Substitutions in a minibinder against a phage ABA sandwich domain-containing protein

The starting design was a 72-residue minibinder that laid its third strand along a strand of the target, a phage ABA sandwich domain-containing protein from Geobacteraceae, with a loop and two helices covering the surface on either side. All structures and effects on binding described here were computed, and none was measured in a laboratory.

Target sequence: MGIYTHKALDLLEKHQLDAAIAEKFLGWKLEDDPEKSSCKRWFDENGKPTKYGTGCGMKLFHPSEDLNIAFPEIIERLKESNLTITCTVACDIYTCGIYNDKQREMAHWYDETLGVAICKAALKLLIRKAKKESPQ

Starting binder sequence: NDDDRYVEVELGGNTVRLYPGGGVEVIINRVAPDFQAFFEQLQRILDETVPPEARARIRRRFIELFDALDDD

The two are predicted to dock like this:
Amino acid sequence: MGIYTHKALDLLEKHQLDAAIAEKFLGWKLEDDPEKSSCKRWFDENGKPTKYGTGCGMKLFHPSEDLNIAFPEIIERLKESNLTITCTVACDIYTCGIYNDKQREMAHWYDETLGVAICKAALKLLIRKAKKESPQ
Amino acid sequence: NDDDRYVEVELGGNTVRLYPGGGVEVIINRVAPDFQAFFEQLQRILDETVPPEARARIRRRFIELFDALDDD
Repeated sequence: MGIYTHKALDLLEKHQLDAAIAEKFLGWKLEDDPEKSSCKRWFDENGKPTKYGTGCGMKLFHPSEDLNIAFPEIIERLKESNLTITCTVACDIYTCGIYNDKQREMAHWYDETLGVAICKAALKLLIRKAKKESPQ
Repeated sequence: NDDDRYVEVELGGNTVRLYPGGGVEVIINRVAPDFQAFFEQLQRILDETVPPEARARIRRRFIELFDALDDD
């Protein structure tokens, strides 16, 4: 899969969004589990197994639906990059905004669930960084 | 603009801003163990305190702000 466009990002279903976070944002790879033949496991960017997989007693990776996945796995990574993250809620709408150390907005997204807003904001950040680096 | 006024409090190391229109902004300084429960509770409080007739206007304002900031 190549780099996602904004249009492609808008159309992602939740399970596709979760996989895009793992693969593109986190650099993980989904591979066959050597000990459980019908199941796949997420391996991190260093080739080490994560606690996440597609079943067989492994935890499902669904940051779009579980903030207790989205915050440790996405937000902490963003903070390690010296970015500031704000989350807003107003009635039935949530937003996630990502700002640099000069308080400039780098990416934002809104959705009816905060997990989706976080995931799509993080992927939008990657898309914007890729576009900015391409013309050089 | 009056949308910039807020009351600010600290909760568990995070900064929470309460806006007169009923919106809440959380600046994430520290990841806490159960943000799922926190945001679910916050949403329930807003649902109980914001009258239904105001909800569509608040939603529209956030969408308009989002769209105005896109692609500049």

Target residues are labelled as such throughout, and all others belong to the binder. The backbones of V24, V26 and I28 paired with target V89, C87 and I85. The following loop and helix 1 met a largely hydrophobic patch around target L67 and F71, while helix 2 crossed target I93, H108 and Y110. Each variant was built on, and compared with, the best design so far, called the reference.

The first variant combined Q43->V, F66->T and L69->F. In helix 1, Q43 had hydrogen-bonded to target Y94 and the backbone of target C91. In helix 2, F66 had rested on target H108 and Y110, and L69 had grazed target E105 and H108. The variant was predicted to fall far short of the reference. It could not be placed reliably on the target. Losing both an amide and an aromatic ring may have been responsible, but the substitutions could not be judged separately.

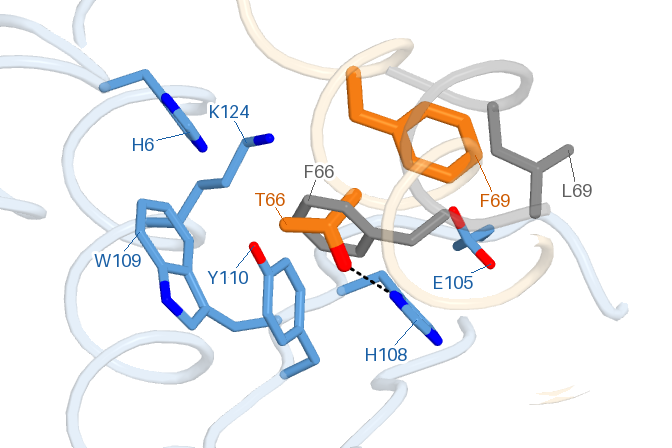
F66->T and L69->F near target H108 and Y110, with old side chains in gray, new ones in orange and target residues in blue. These views use one predicted model apiece and draw its polar contacts as dashes; only those that persist from model to model count as bonds in the text.

Q43->G and L69->M revisited the glutamine bonded to target C91 and Y94 and the leucine at the edge of the interface. With these introduced, predicted affinity fell sharply. G43 made neither hydrogen bond and only brushed target V89 and Y94, while M69 stayed as marginal as the leucine. Position 43 was the likelier cause, since glycine removes the side chain and also tends to destabilize a helix.

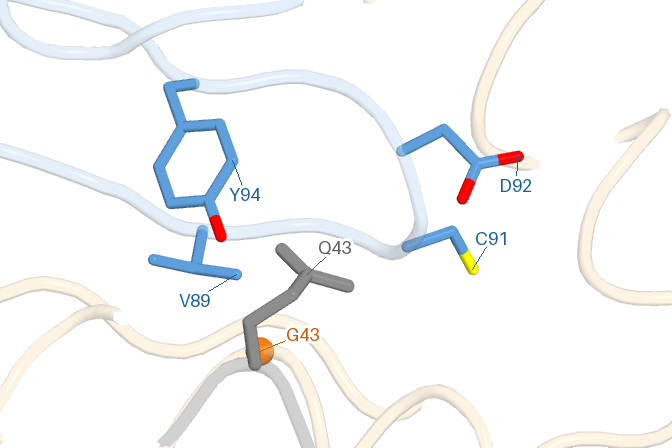
Q43->G beside target V89, C91, D92 and Y94.

Next came F35->L, Q43->E and F66->Y. F35, in helix 1, had leaned on target F71, Q43 had linked target C91 and Y94, and F66 had covered target H108 and Y110. The binder was expected to hold the target less tightly. L35 hardly reached target F71, and several hydrogen bonds to target N68 disappeared. E43 kept the bond to target Y94 but lost the one to the target C91 backbone, plausibly because a carboxylate cannot donate as an amide does. A new hydrogen bond from Y66 to target T95 apparently did not compensate.

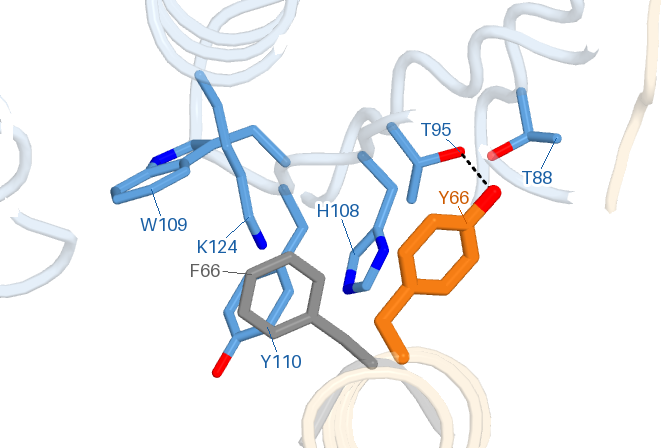
F66->Y among target T95, H108 and Y110.

V31->R, I63->Y and F66->M altered a loop valine lying on target F71 and E76, a helix 2 isoleucine on target I93 and Y110, and the ring on target H108 and Y110. This variant was predicted to bind much worse. No dependable pose emerged, so there were no new contacts to explain the result.

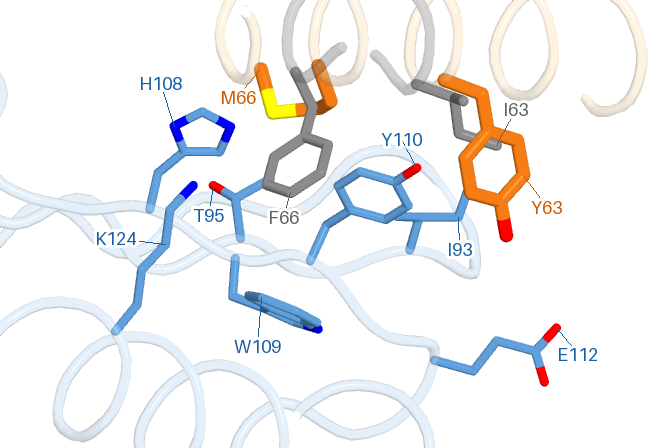
F66->M and I63->Y near target I93, H108 and Y110.

G23->Y and E25->R both lay in the pairing strand, where G23 had only skimmed target V89 and A90, and E25 had sat against target T86 and T88. Modelled binding was enhanced, and this variant became the reference. Y23 covered target T88 and A90, and R25 kept the contact with target T86. F39 also gained contact with target V89, and F62 with target T88. The tyrosine probably filled space that glycine had left empty, and it suits a strand better, though the arginine may have contributed too.

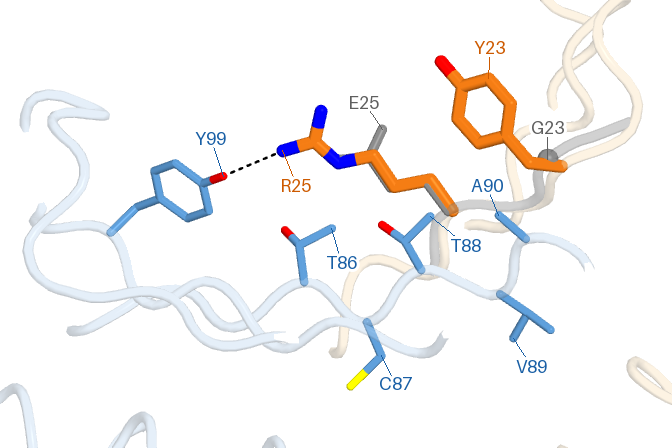
E25->R and G23->Y along target T86, T88 and A90.

R25->M and R59->F replaced two arginines. R25 had touched target T86, while R59, in helix 2, had lain on target I93 and formed salt bridges with target D92 and E112. The prediction amounted to a loss for binding. M25 shifted to target T88, F59 met target C91 with no means of forming salt bridges, and D47 ended up near the like-charged target D92. Removing a positive charge from this acidic spot was a likely cause.

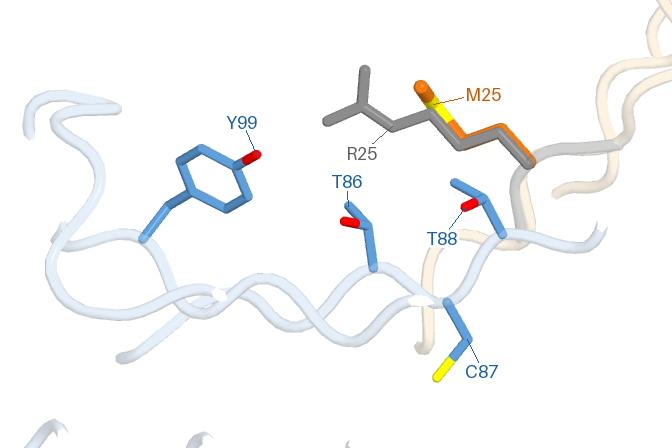
R25->M beside target T86 and T88.

F66->W and D70->R changed the far end of helix 2. F66 had contacted target T95, H108 and Y110, and D70 had bonded to target H6 and paired with target K124. In the prediction, the variant performed like the reference, which was retained. W66 covered the same residues but lacked the backbone hydrogen bond to target H108. R70 formed a salt bridge with target D10 and lay against target W109 and Y110, so one charge pair may simply have replaced another.

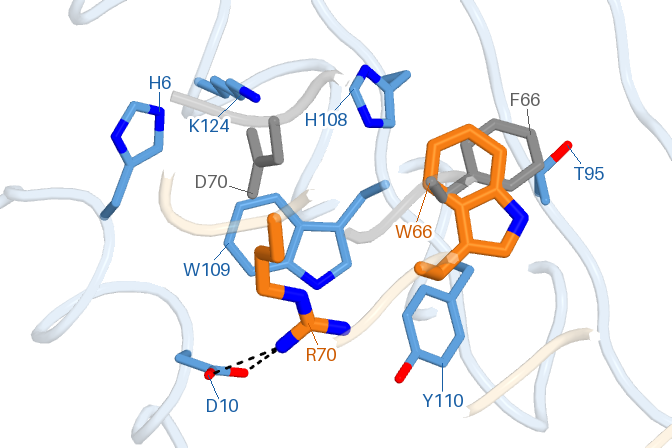
D70->R and F66->W with target D10, H108, Y110 and K124.

Y23->F, R25->Q and F39->L involved the strand residues over target T86, T88 and A90, and a helix 1 ring nestled among target L67, F71, C87, V89 and L114. Once they were in place, computed affinity dropped steeply. The binder had no trustworthy pose. A leucine might underfill the hydrophobic pocket, but the two strand substitutions could not be ruled out.

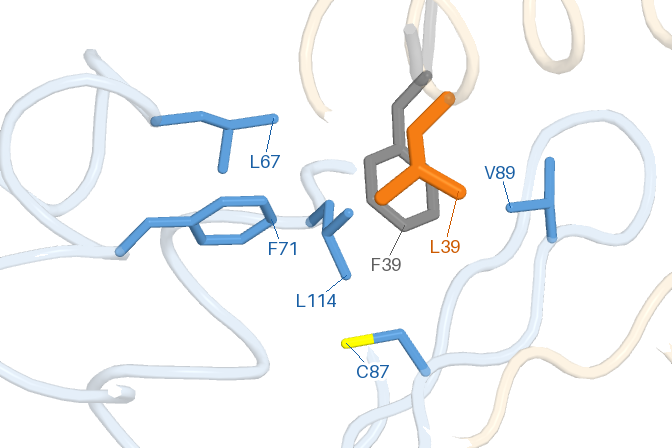
F39->L among target L67, F71, C87, V89 and L114.

R30->G and L42->M affected two lightly engaged residues, R30 in the loop near target K79 and L42 in helix 1 near target V89. The binder was expected to bind about as tightly as the reference, and neither substitution was kept. The G30 backbone hydrogen-bonded to target K79, M42 remained peripheral, and V31 lost contact with target F71 and E76. The small gains and losses may have cancelled.

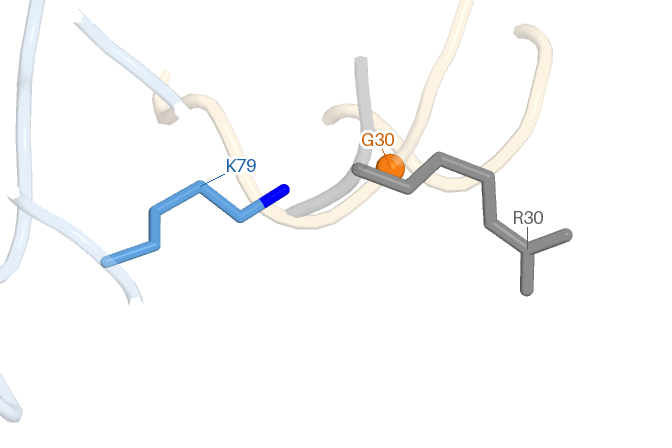
R30->G next to target K79.

D34->T, F39->W and Q43->L replaced a loop aspartate bonded to target N68, the ring in the hydrophobic pocket, and the glutamine bonded to target C91 and Y94. This variant was modelled as binding far worse. Its placement was too uncertain to yield contacts. Tryptophan may have been too bulky for the pocket, and leucine could not have made the glutamine's hydrogen bonds.

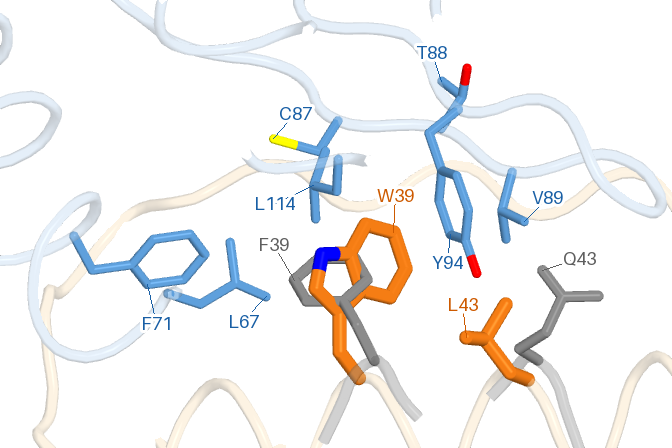
F39->W and Q43->L near target L67, F71, V89 and Y94.

I28->T, V31->D and Q36->E came next. I28 had nestled against target F71, I85 and C87, with backbone bonds to target K79 and I85. V31 had touched target F71, P72 and E76, and Q36, in helix 1, had bonded to target L67 and N68. Predicted binding was greatly diminished. T28 held no lasting contact, D31 sat near target E76, and E36 sat near target D66. Lost hydrophobic contact and repulsion between acids probably acted together.

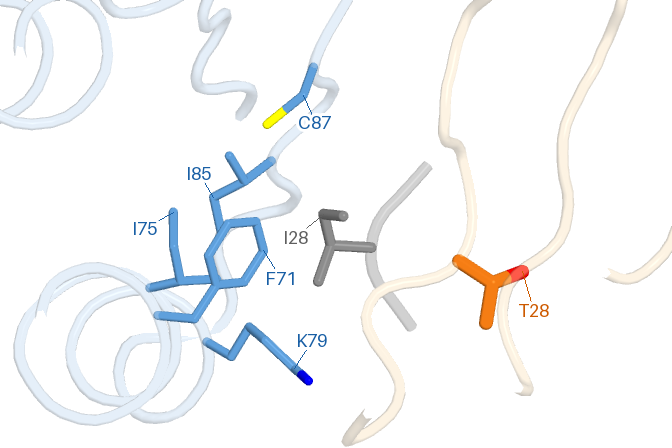
I28->T beside target F71, I75, K79, I85 and C87.

L42->K, I63->H and L69->E changed two leucines that had just reached target V89 and H108, respectively, and the isoleucine on target Y110. The computed result was a large loss for binding. H63 hydrogen-bonded to target Y110 and E69 formed salt bridges with target K124 and R128, but D34, F35 and Q36 all lost their bonds to target N68. K42 still scarcely met the target. Its charge may have disturbed the seating of helix 1, although the contacts did not establish this.

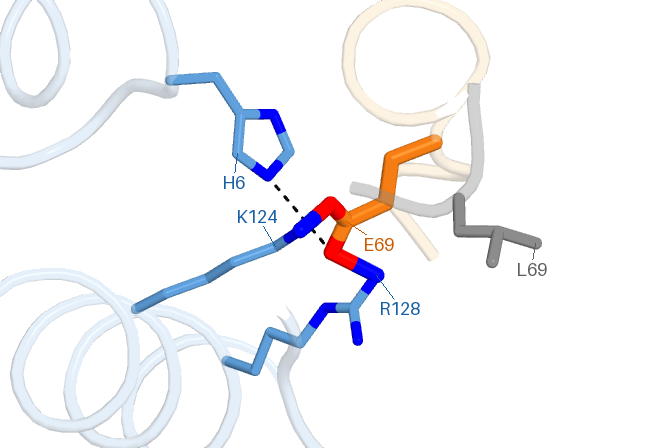
L69->E near target H6, K124 and R128, with the old binder laid onto the new pose.

V24->I, F35->W and I63->A altered the strand residue paired with target V89, the ring on target F71, and the side chain on target Y110. When assessed, the variant was predicted to match the reference, which stayed in place. I24 kept the backbone pairing, A63 still touched target Y110, and W35 reached target L67 as well as F71. V31 lost contacts and Q36 lost its bond to target N68, perhaps offsetting the larger ring.

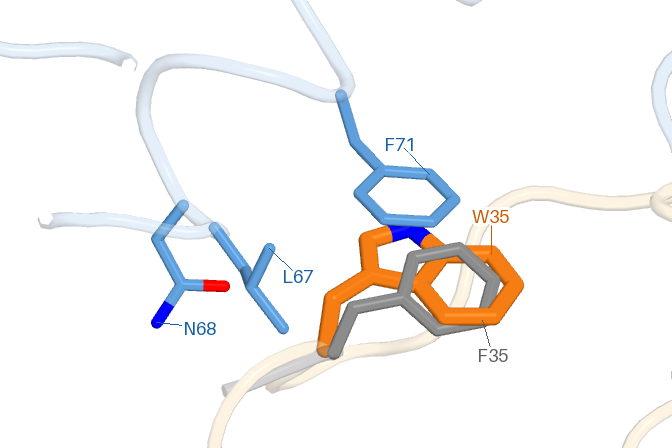
F35->W with target L67, N68 and F71.

G21->A, F38->L and F66->W combined a loop residue and a helix 1 residue, neither in steady contact with the target, with the ring on target T95, H108 and Y110. With these introduced, predicted affinity rose, and the variant became the reference. W66 spread across target T88, I93, T95 and Y110 and kept the backbone bond to target H108, while A21 and L38 stayed off the interface. The broader ring was a plausible source of the gain. However, it had brought no net gain alongside D70->R, so retaining D70 or changes within the binder's own fold may also have mattered.

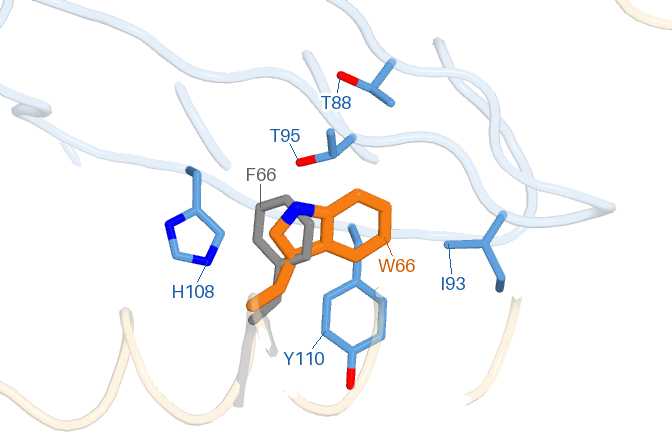
F66->W among target T88, I93, T95, H108 and Y110.

Y23->K, R25->E and R55->K replaced residues resting on target A90, T86 and C91, respectively, the third from helix 2. The binder was expected to bind much less tightly. All three new side chains kept those partners, K23 added target T88, and F39 lost target V89. The contacts did little to explain so large a drop, though the substitutions did undo both earlier changes to the strand.

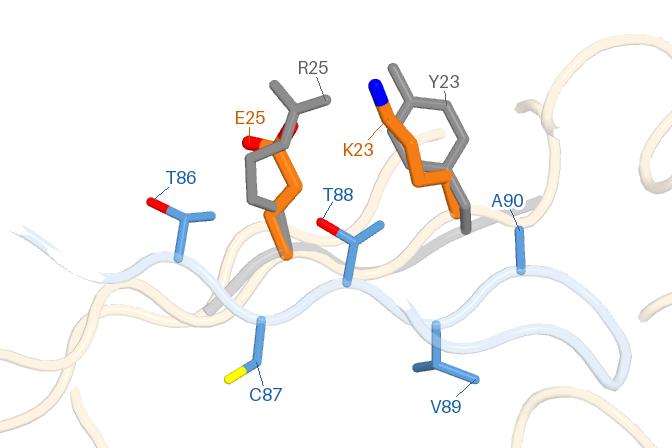
Y23->K and R25->E along target T86, T88 and A90.

I28->P, F35->M and D70->L replaced the isoleucine on target F71, I75 and I85, the ring on target F71, and the aspartate paired with target K124 and R128. This variant was predicted to bind far worse. No reliable complex was obtained. Proline lacks the backbone NH used in strand pairing and leucine cannot form salt bridges, so there was more than one plausible cause.

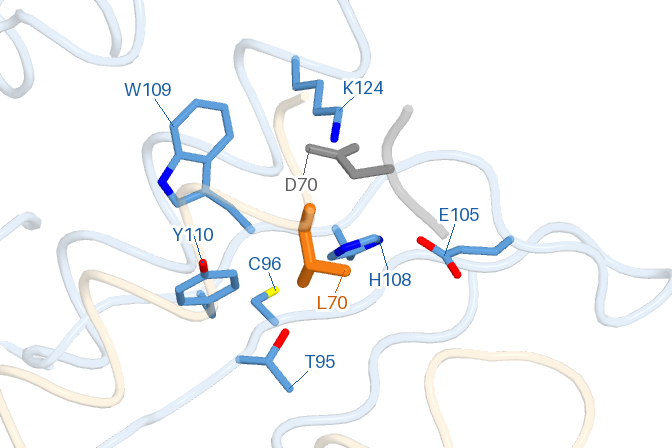
D70->L near target H108, Y110 and K124, with the variant laid onto the earlier design's pose.

The best design overall carried G21->A, G23->Y, E25->R, F38->L and F66->W. It was predicted to bind far better than the starting design, with a confidently modelled interface.

Final binder sequence: NDDDRYVEVELGGNTVRLYPAGYVRVIINRVAPDFQALFEQLQRILDETVPPEARARIRRRFIELWDALDDD

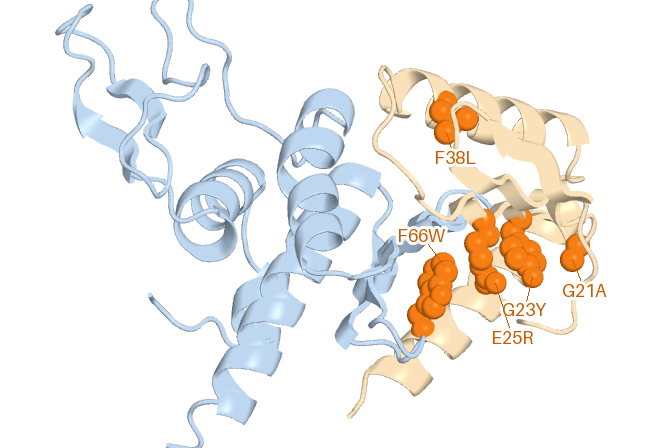
The whole final complex, with the target in pale blue, the binder in pale orange and side chains that differ from the start as orange spheres.

Since substitutions always came in groups, the preferences at single positions remained inferences. The predictions favored a strand pairing with target I85, C87 and V89 through positions 28, 26 and 24, with tyrosine at 23 and arginine at 25. Around target L67 and F71 they favored isoleucine at 28, a nonpolar residue at 31, an aromatic ring at 35 and phenylalanine at 39, together with hydrogen bonds to target N68 from positions 34 to 36. They also favored glutamine at 43 for target C91 and Y94, arginine at 59 for target D92 and E112, a large aromatic such as tryptophan at 66, and a side chain able to form a salt bridge at 70. Glycine at 30, methionine at 42 and alanine at 63 appeared tolerable. The changes to avoid, by these predictions, were replacing Q43, resizing F39, putting threonine or proline at 28, giving up the ring at 66, and placing acids beside target D66 and E76.